# Tuning a minibinder against a TatD family hydrolase

The target is a TatD family hydrolase from Petrotogaceae.

Target sequence: MKYIDTHCHLLFPYYDEDREEVLQKVNDELDLFIEIGGDLDNSQKVVDFIKNQPKAFGTVGIHPTDSEGFDINLIDKLEELAKNDKIVGIGETGLDFYWETNKQTQYKVFDAQVSIAEKLNKPLVLHIRDAYDEAYEFLKKSNLPSKLGVVHCFSDTWETAKKFLDLGFYLGFDGPITYPKNAELRKVVQQTPFERILPETDSPFLPPVPFRGKRNMPIYVKYVYEKIAEIKKIDIEELKSKLYFNTMSLFF

Starting binder sequence: SVIRELVEDFLRAMRKRLSEEEFEELRKRAEEFLEKALEEYDDDDFENERDFEDFFYRMERIFRK

Here is the predicted structure of the unmutated complex.
């Protein structure tokens, strides 16, 4: 088993000068990776990108911080993109109440994407910031895809994690679990059942130690694996098998 | 500085995608972000990196063609 990255953005401008070199390293070191869409145009590029990348899968979605800029009348175009066989989830979608964005518009765009996910029976890839209780209450009342989804880059308390786990969601853990100040987040990793953990980088963002301040890459997911293995007191090769199984269970 | 390096890497990444006018606007907004981040948090705080990622999405939206 090699490594997996369930959440990255290799189509972002950070890779314009060396994307092919980065991809070569990713293809050498990972079994698969999931490229995450964040708006309608980027989602189209994800669909185009994954055609020529045997280890790449994708999601299509409208990031909550882009909700005001999205014309809801175009939601059918997003659904059409989502029907592609290599699109394995709907996202990035959710709620972000940290910024001054229109909350009502976020709920509307989120609801539309949850409806696509349920209709196509594809899991959700959730972005949540300063809105965990609100997203939980919303999702609890929604018609959801059978495997639910993942809370990407989980960053709240165990009490909150337990709520999402009790619904049936997976939790994504990223570079921040390696940060010295994030002991509380590491306790959440410890308490999360193995069967519900997914490994992520969020490349180019959130680089793990020792790459703080530098561009992240999917090949750095190994540092996330190493931290999880340390926290869980599990052999790294056994962890690779577990995380492969979790990824297959949610997205395939 | 962690957050300053992130802002500088972002500006380098965006340079080739933007006109001179767009890049000057981006640089101004990035300096405002950096000044606020250094006032609000320790340089290596996770909140800075979350704020930076959200800033990136907002800038991508503003300058998308």
């Amino acid at each position: 088993m090699k490594y997996i990255d369930t959440h990255c953005h290799l189509l972002f401008p950070y890779y314009d000068e060396d994307r092919e070199e980065v991809l070569q390293k990713v293809n050498d070191e990972l079994d698969l990776f999931i490229e995450i869409g964040g708006d309608l145009d980027n989602s189209q590029k994800v669909v185009d990108f994954i055609k020529n990348q045997p280890k790449a899968f994708g999601t299509v979605g409208i990031h909550p911080t882009d909700s005001e800029g999205f014309d809801i009348n175009l939601i059918d175009k997003l659904e059409e993109l989502a029907k592609n066989d290599k699109i394995v989830g709907i996202g990035e979608t959710g709620l972000d109440f940290y910024w001054e964005t229109n909350k009502q518009t976020q709920y509307k765009v989120f609801d539309a994407q949850v409806s696509i996910a349920e209709k196509l029976n594809k899991p959700l890839v959730l972005h949540i910031r300063d809105a965990y209780d609100e997203a939980y209450e919303f999702l609890k009342k929604s018609n959801l895809p059978s495997k639910l989804g993942v809370v990407h880059c989980f960053s709240d308390t165990w009490e909150t994690a337990k709520k999402f786990l009790d619904l049936g969601f997976y939790l994504g853990f990223d570079g921040p679990i390696t940060y010295p100040k994030n002991a509380e987040l590491r306790k959440v990793v410890q308490q999360t059942p193995f069967e519900r953990i997914l490994p992520e980088t969020d490349s180019p963002f959130l680089p793990p130690v020792p790459f703080r301040g530098k561009r992240n890459m999917p090949i750095y997911v190994k540092y996330v694996y190493e931290k999880i293995a340390e926290i869980k007191k599990i052999d790294i090769e056994e962890l690779k098998s577990k995380l492969y199984f979790n990824t297959m269970s949610l997205f395939f | 500085s962690v957050i300053r390096e992130l802002v500088e890497d972002f500006l380098r990444a965006m340079r080739k995608r933007l006109s001179e006018e767009e890049f000057e606007e981006l640089r101004k907004r990035a300096e405002e972000f950096l000044e606020k981040a250094l006032e609000e948090y320790d340089d290596d705080d996770f909140e800075n990196e979350r704020d930076f990622e959200d800033f990136f999405y907002r800038m991508e939206r503003i300058f998308r063609k």

All structures here are computer models, and every effect on binding is predicted from them rather than measured.

## 1. Position 17

The first replacement is R to P at position 17, in the binder's first helix, where arginine rests against target P13 and forms a salt bridge with D16. The calculation strongly disfavors this mutant, so the starting design remains the parent sequence. No reliable binding pose emerges. Proline lacks a backbone NH and probably disrupts the helix.

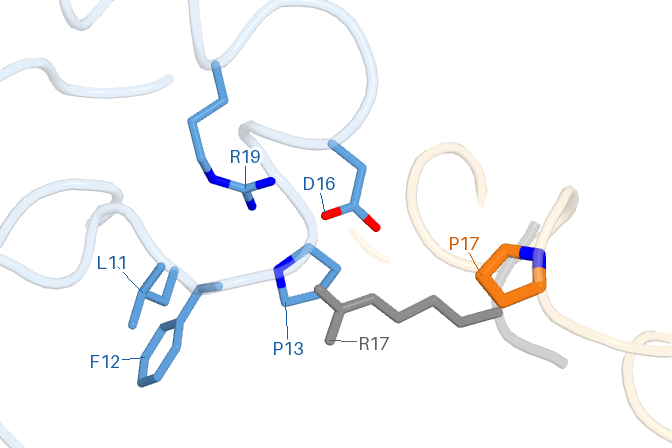
R (gray) to P (orange) at position 17, overlaid on the parent's pose near target P13, D16 and R19 (blue). These views use one predicted model apiece and draw its polar contacts as dashes; the discussion ignores those that don't recur across predictions.

## 2. Positions 50 and 57

This mutant combines R to K at position 50 and Y to N at position 57, both in the third helix. R50 contacts target R129 and hydrogen-bonds to S155, while Y57 lies against target F12 and H63. A weaker binder is expected, and neither replacement is kept. K50 retains the R129 contacts but loses S155, and N57 only grazes target H63 and T65. Either loss could be responsible.

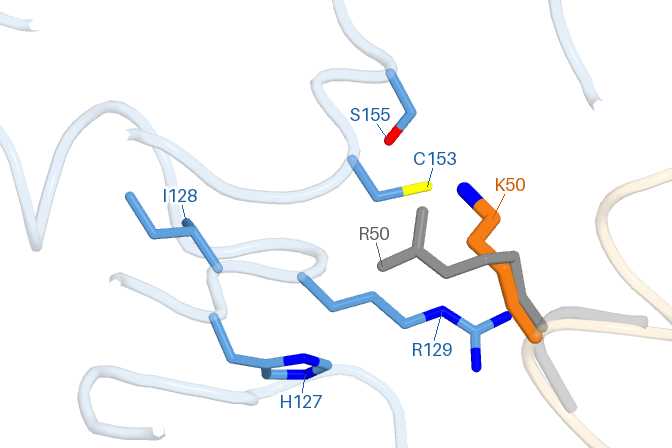
R to K at position 50, with target R129 and S155.

## 3. Positions 51 and 56

D to Q at position 51 accompanies F to Y at position 56. In the third helix, D51 pairs with target R129 and touches Y98 and W99, while F56 nestles among target F12, P13, Y14 and F205. The mutant is heavily disfavored by the calculation and is dropped. The binder adopts another pose, with Q51 lacking a steady partner and Y56 meeting target Y179, L206, P207 and R212. Losing the salt bridge may unseat the helix, though neither replacement is tested alone.

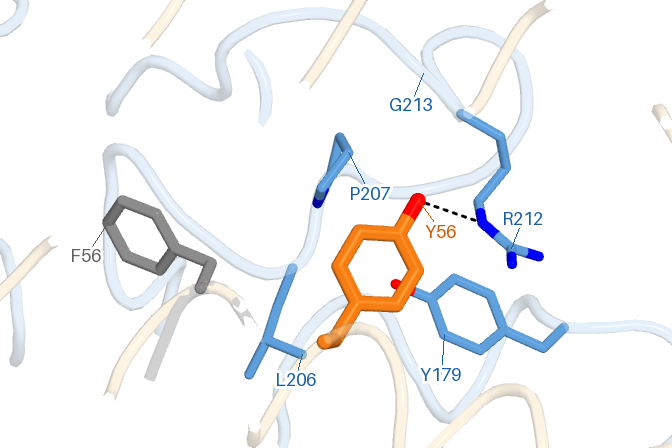
F to Y at position 56, with the old binder overlaid on the new pose near target Y179, L206 and P207.

## 4. Positions 5 and 49

Next come E to G at position 5 and E to Y at position 49. E5, in the first helix, touches target G213; E49, in the third, hydrogen-bonds to target Y179 and pairs with R212. This is expected to be a much weaker binder, so the parent sequence stands. G5 scarcely reaches G213, and Y49 lies against target Y179, L206 and P207 without glutamate's polar bonds. Their loss, or glycine loosening its helix, may be the cause.

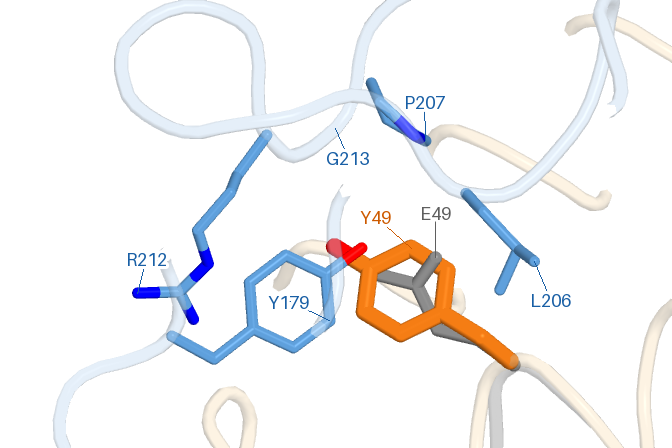
E to Y at position 49, beside target Y179, L206 and R212.

## 5. Position 54

The replacement is D to Q at position 54, in the third helix. The aspartate hydrogen-bonds to target W99 but sits near the similarly charged D96. The calculation favors the mutant, which becomes the parent sequence. Q54 still lies against W99 and hydrogen-bonds to target D96, W99 and R129. A neutral amide plausibly turns a repulsive neighbor into a partner.

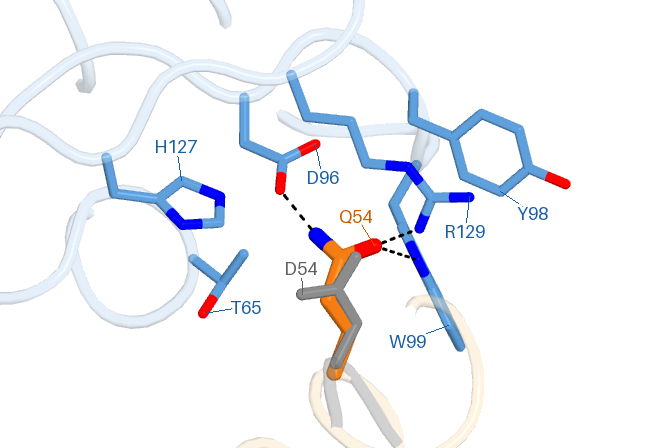
D to Q at position 54, among target D96, W99 and R129.

## 6. Position 53

E to K at position 53 reverses a third-helix charge that lies against target F205 and close to the acidic D202. Predicted binding is about the same, and E53 stays. K53 keeps the F205 contact and forms a salt bridge with D202, while binder Q54 loses its hydrogen bond to target W99. The gain and loss may offset each other.

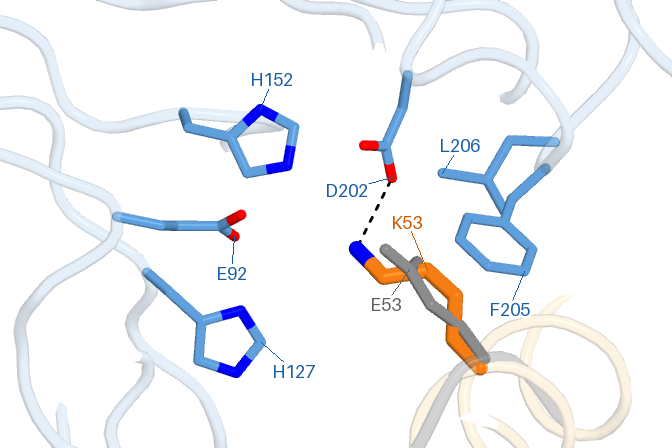
E to K at position 53, with target D202 and F205.

## 7. Position 2

Near the start of the first helix, V to I at position 2 enlarges a side chain touching target R212. The mutant is expected to be a stronger binder and is carried forward. I2 touches the same residue, so no new partner explains the gain. Its extra carbon may fit more snugly along the arginine.

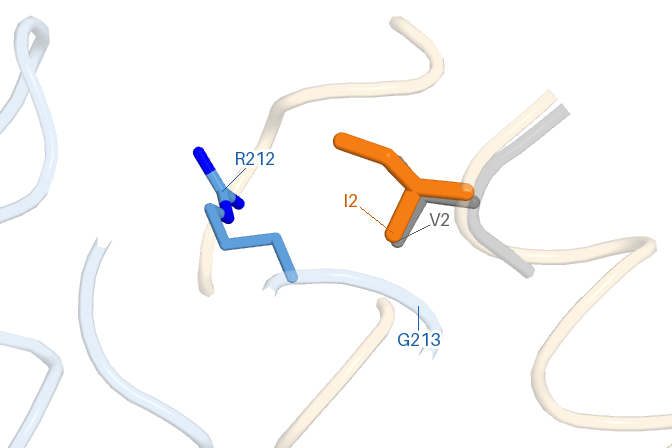
V to I at position 2, beside target R212 and G213.

## 8. Position 57

With Y to R at position 57, a flexible, charged side chain replaces the ring lying against target F12 and H63. The calculation disfavors it, and Y57 remains. R57 keeps H63 and gains a salt bridge with target E92, but leaves F12. The charge pair apparently cannot repay the lost aromatic packing.

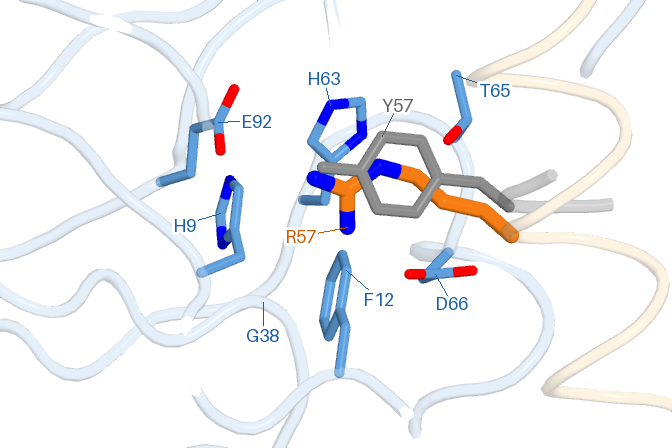
Y to R at position 57, near target F12, H63 and E92.

## 9. Positions 42 and 46

This mutant carries D to R at position 42 and F to K at position 46. Loop residue D42 pairs with target K181, and F46, in the third helix, sits among target S155, P176, Y179 and L206. A far weaker binder is expected, and both replacements are discarded. The binder cannot be placed with confidence, so its new contacts are unknown. Repulsion from K181 and a charge entering a largely nonpolar site are both plausible causes.

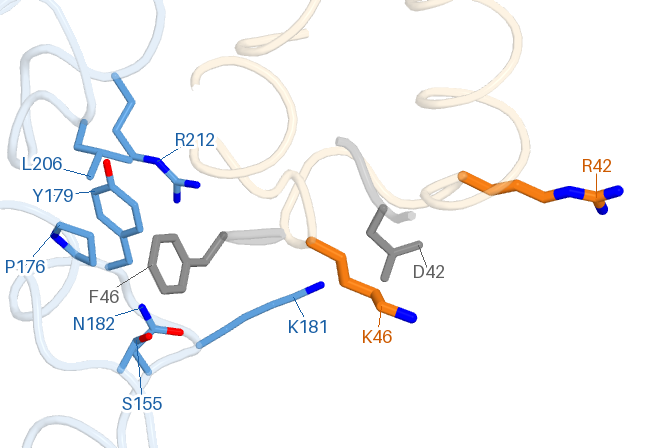
D to R at position 42 and F to K at position 46, overlaid on the parent's pose near target P176, Y179 and K181.

## 10. Position 54

Q to Y at position 54 replaces the amide that hydrogen-bonds to target D96 and R129 and leans on W99. The calculation strongly disfavors this mutant, so Q54 stays. Y54 touches target T65 and W99 but makes neither hydrogen bond, and binder E5 and L6 lose contact with target G213. The ring may be too bulky to reproduce glutamine's bonding geometry.

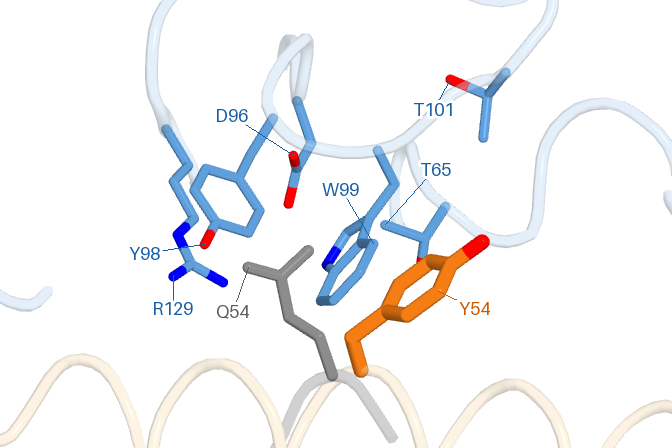
Q to Y at position 54, with target T65, D96, W99 and R129.

## 11. Positions 5 and 56

Here E to D at position 5 joins F to Y at position 56. E5 touches target G213, and F56 occupies the patch formed by target F12, P13, Y14 and F205. The pair is favored by the calculation and enters the parent sequence. Both residues keep their partners, and binder D45 gains a salt bridge with target K181. Credit cannot be divided, but tyrosine evidently fits here, suggesting that losing D51 was the problem in mutant 3.

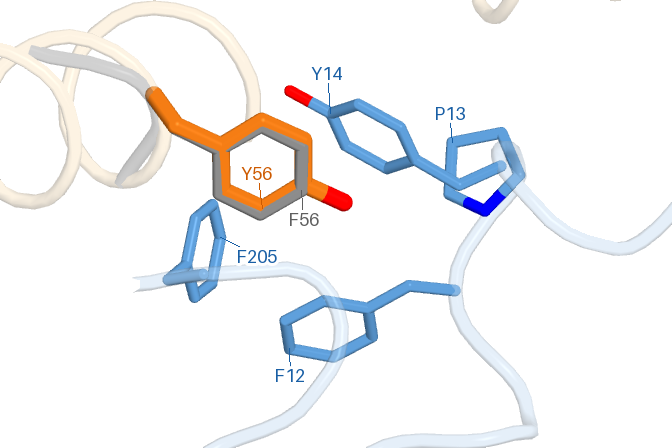
F to Y at position 56, among target F12, P13, Y14 and F205.

## 12. Position 2

I to M at position 2 substitutes a longer, unbranched side chain for the one against target R212. The mutant is expected to be a weaker binder, and I2 is retained. M2 reaches both R212 and G213, but binder D5 and D9 lose their respective contacts with target G213 and Y14. Methionine may nudge the first helix out of place.

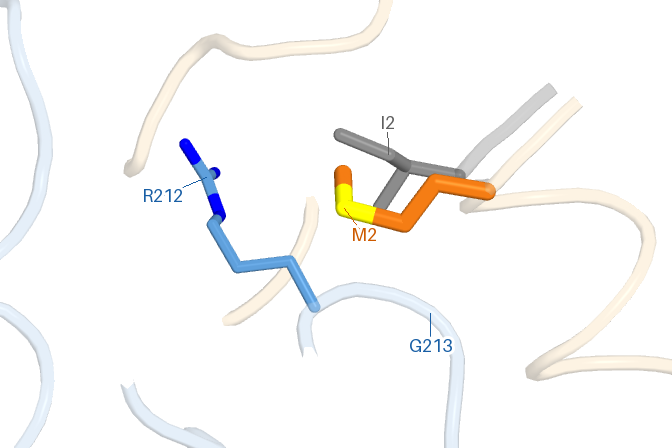
I to M at position 2, beside target R212 and G213.

## 13. Positions 6 and 9

The first helix receives L to Q at position 6 and D to L at position 9. L6 touches target G213, and D9 touches target Y14. A stronger binder is expected, and this becomes the parent sequence. Q6 stays on G213, while L9 lies against target K214; binder A13 and F46 also gain contacts with target P13 and N182, respectively. Leucine may suit the lysine's hydrocarbon stem, although either replacement could supply the gain.

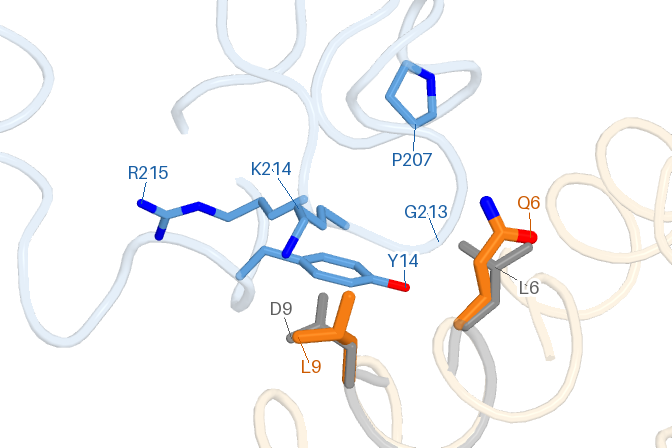
L to Q at position 6 and D to L at position 9, near target Y14, G213 and K214.

## 14. Positions 2 and 57

I to V at position 2 comes with Y to V at position 57. I2 rests on target R212, and Y57 on target F12 and H63. Strongly disfavored by the calculation, the mutant is set aside. V2 still meets R212, but V57 merely brushes target T65 and D66. Both probably contribute, since one undoes an earlier gain and the other removes aromatic packing.

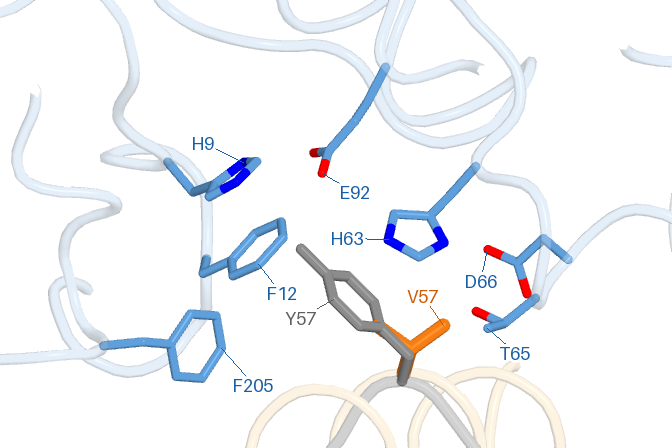
Y to V at position 57, with target F12, H63, T65 and D66.

## 15. Position 17

R to H at position 17 replaces the arginine that touches target P13, pairs with D16 and lies near the positive R19. The calculation shows no clear preference, so R17 stays. H17 hydrogen-bonds to D16 and leaves P13. Reduced repulsion from R19 may balance the lost contacts. The salt bridge thus looks dispensable, supporting helix disruption as the explanation for mutant 1.

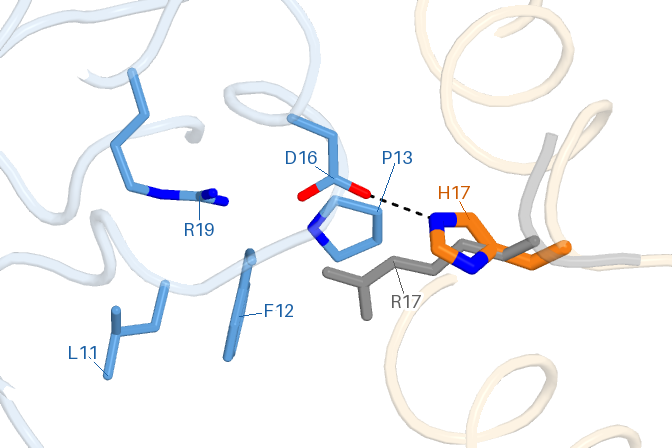
R to H at position 17, near target P13, D16 and R19.

## What the predictions favor

The best design is mutant 13, expected to be a much stronger binder than the start. It carries the new residues I2, D5, Q6, L9, Q54 and Y56.

Final binder sequence: SIIRDQVELFLRAMRKRLSEEEFEELRKRAEEFLEKALEEYDDDDFENERDFEQFYYRMERIFRK

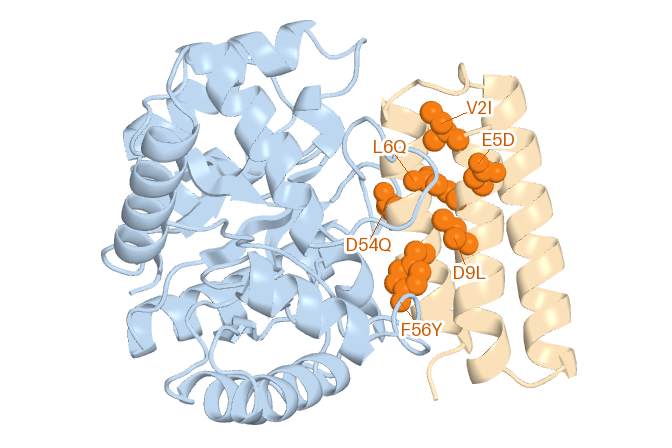
The final complex, with the target pale blue, the binder pale orange and side chains that differ from the start as orange spheres.

On the binder's third helix, the predictions favor aromatic rings at positions 56 and 57, covering target F12, P13, Y14, F205 and H63. At position 54, near target D96, W99 and R129, they prefer glutamine's neutral amide to an acid or a bulky ring. Binder F46 and the acids D42, E49 and D51, which pair with target K181, R212 and R129 respectively, also seem worth keeping, though each is changed only in a double mutant.

On the first helix, they favor isoleucine at position 2 over valine or methionine, and Q6 together with L9 along target G213 and K214. Position 17 accepts arginine or histidine facing target D16.

The predictions argue against proline at position 17 and against giving up the ring at position 57, even for a salt bridge. A new charge pair is not enough in itself: at position 53 it brings no predicted gain.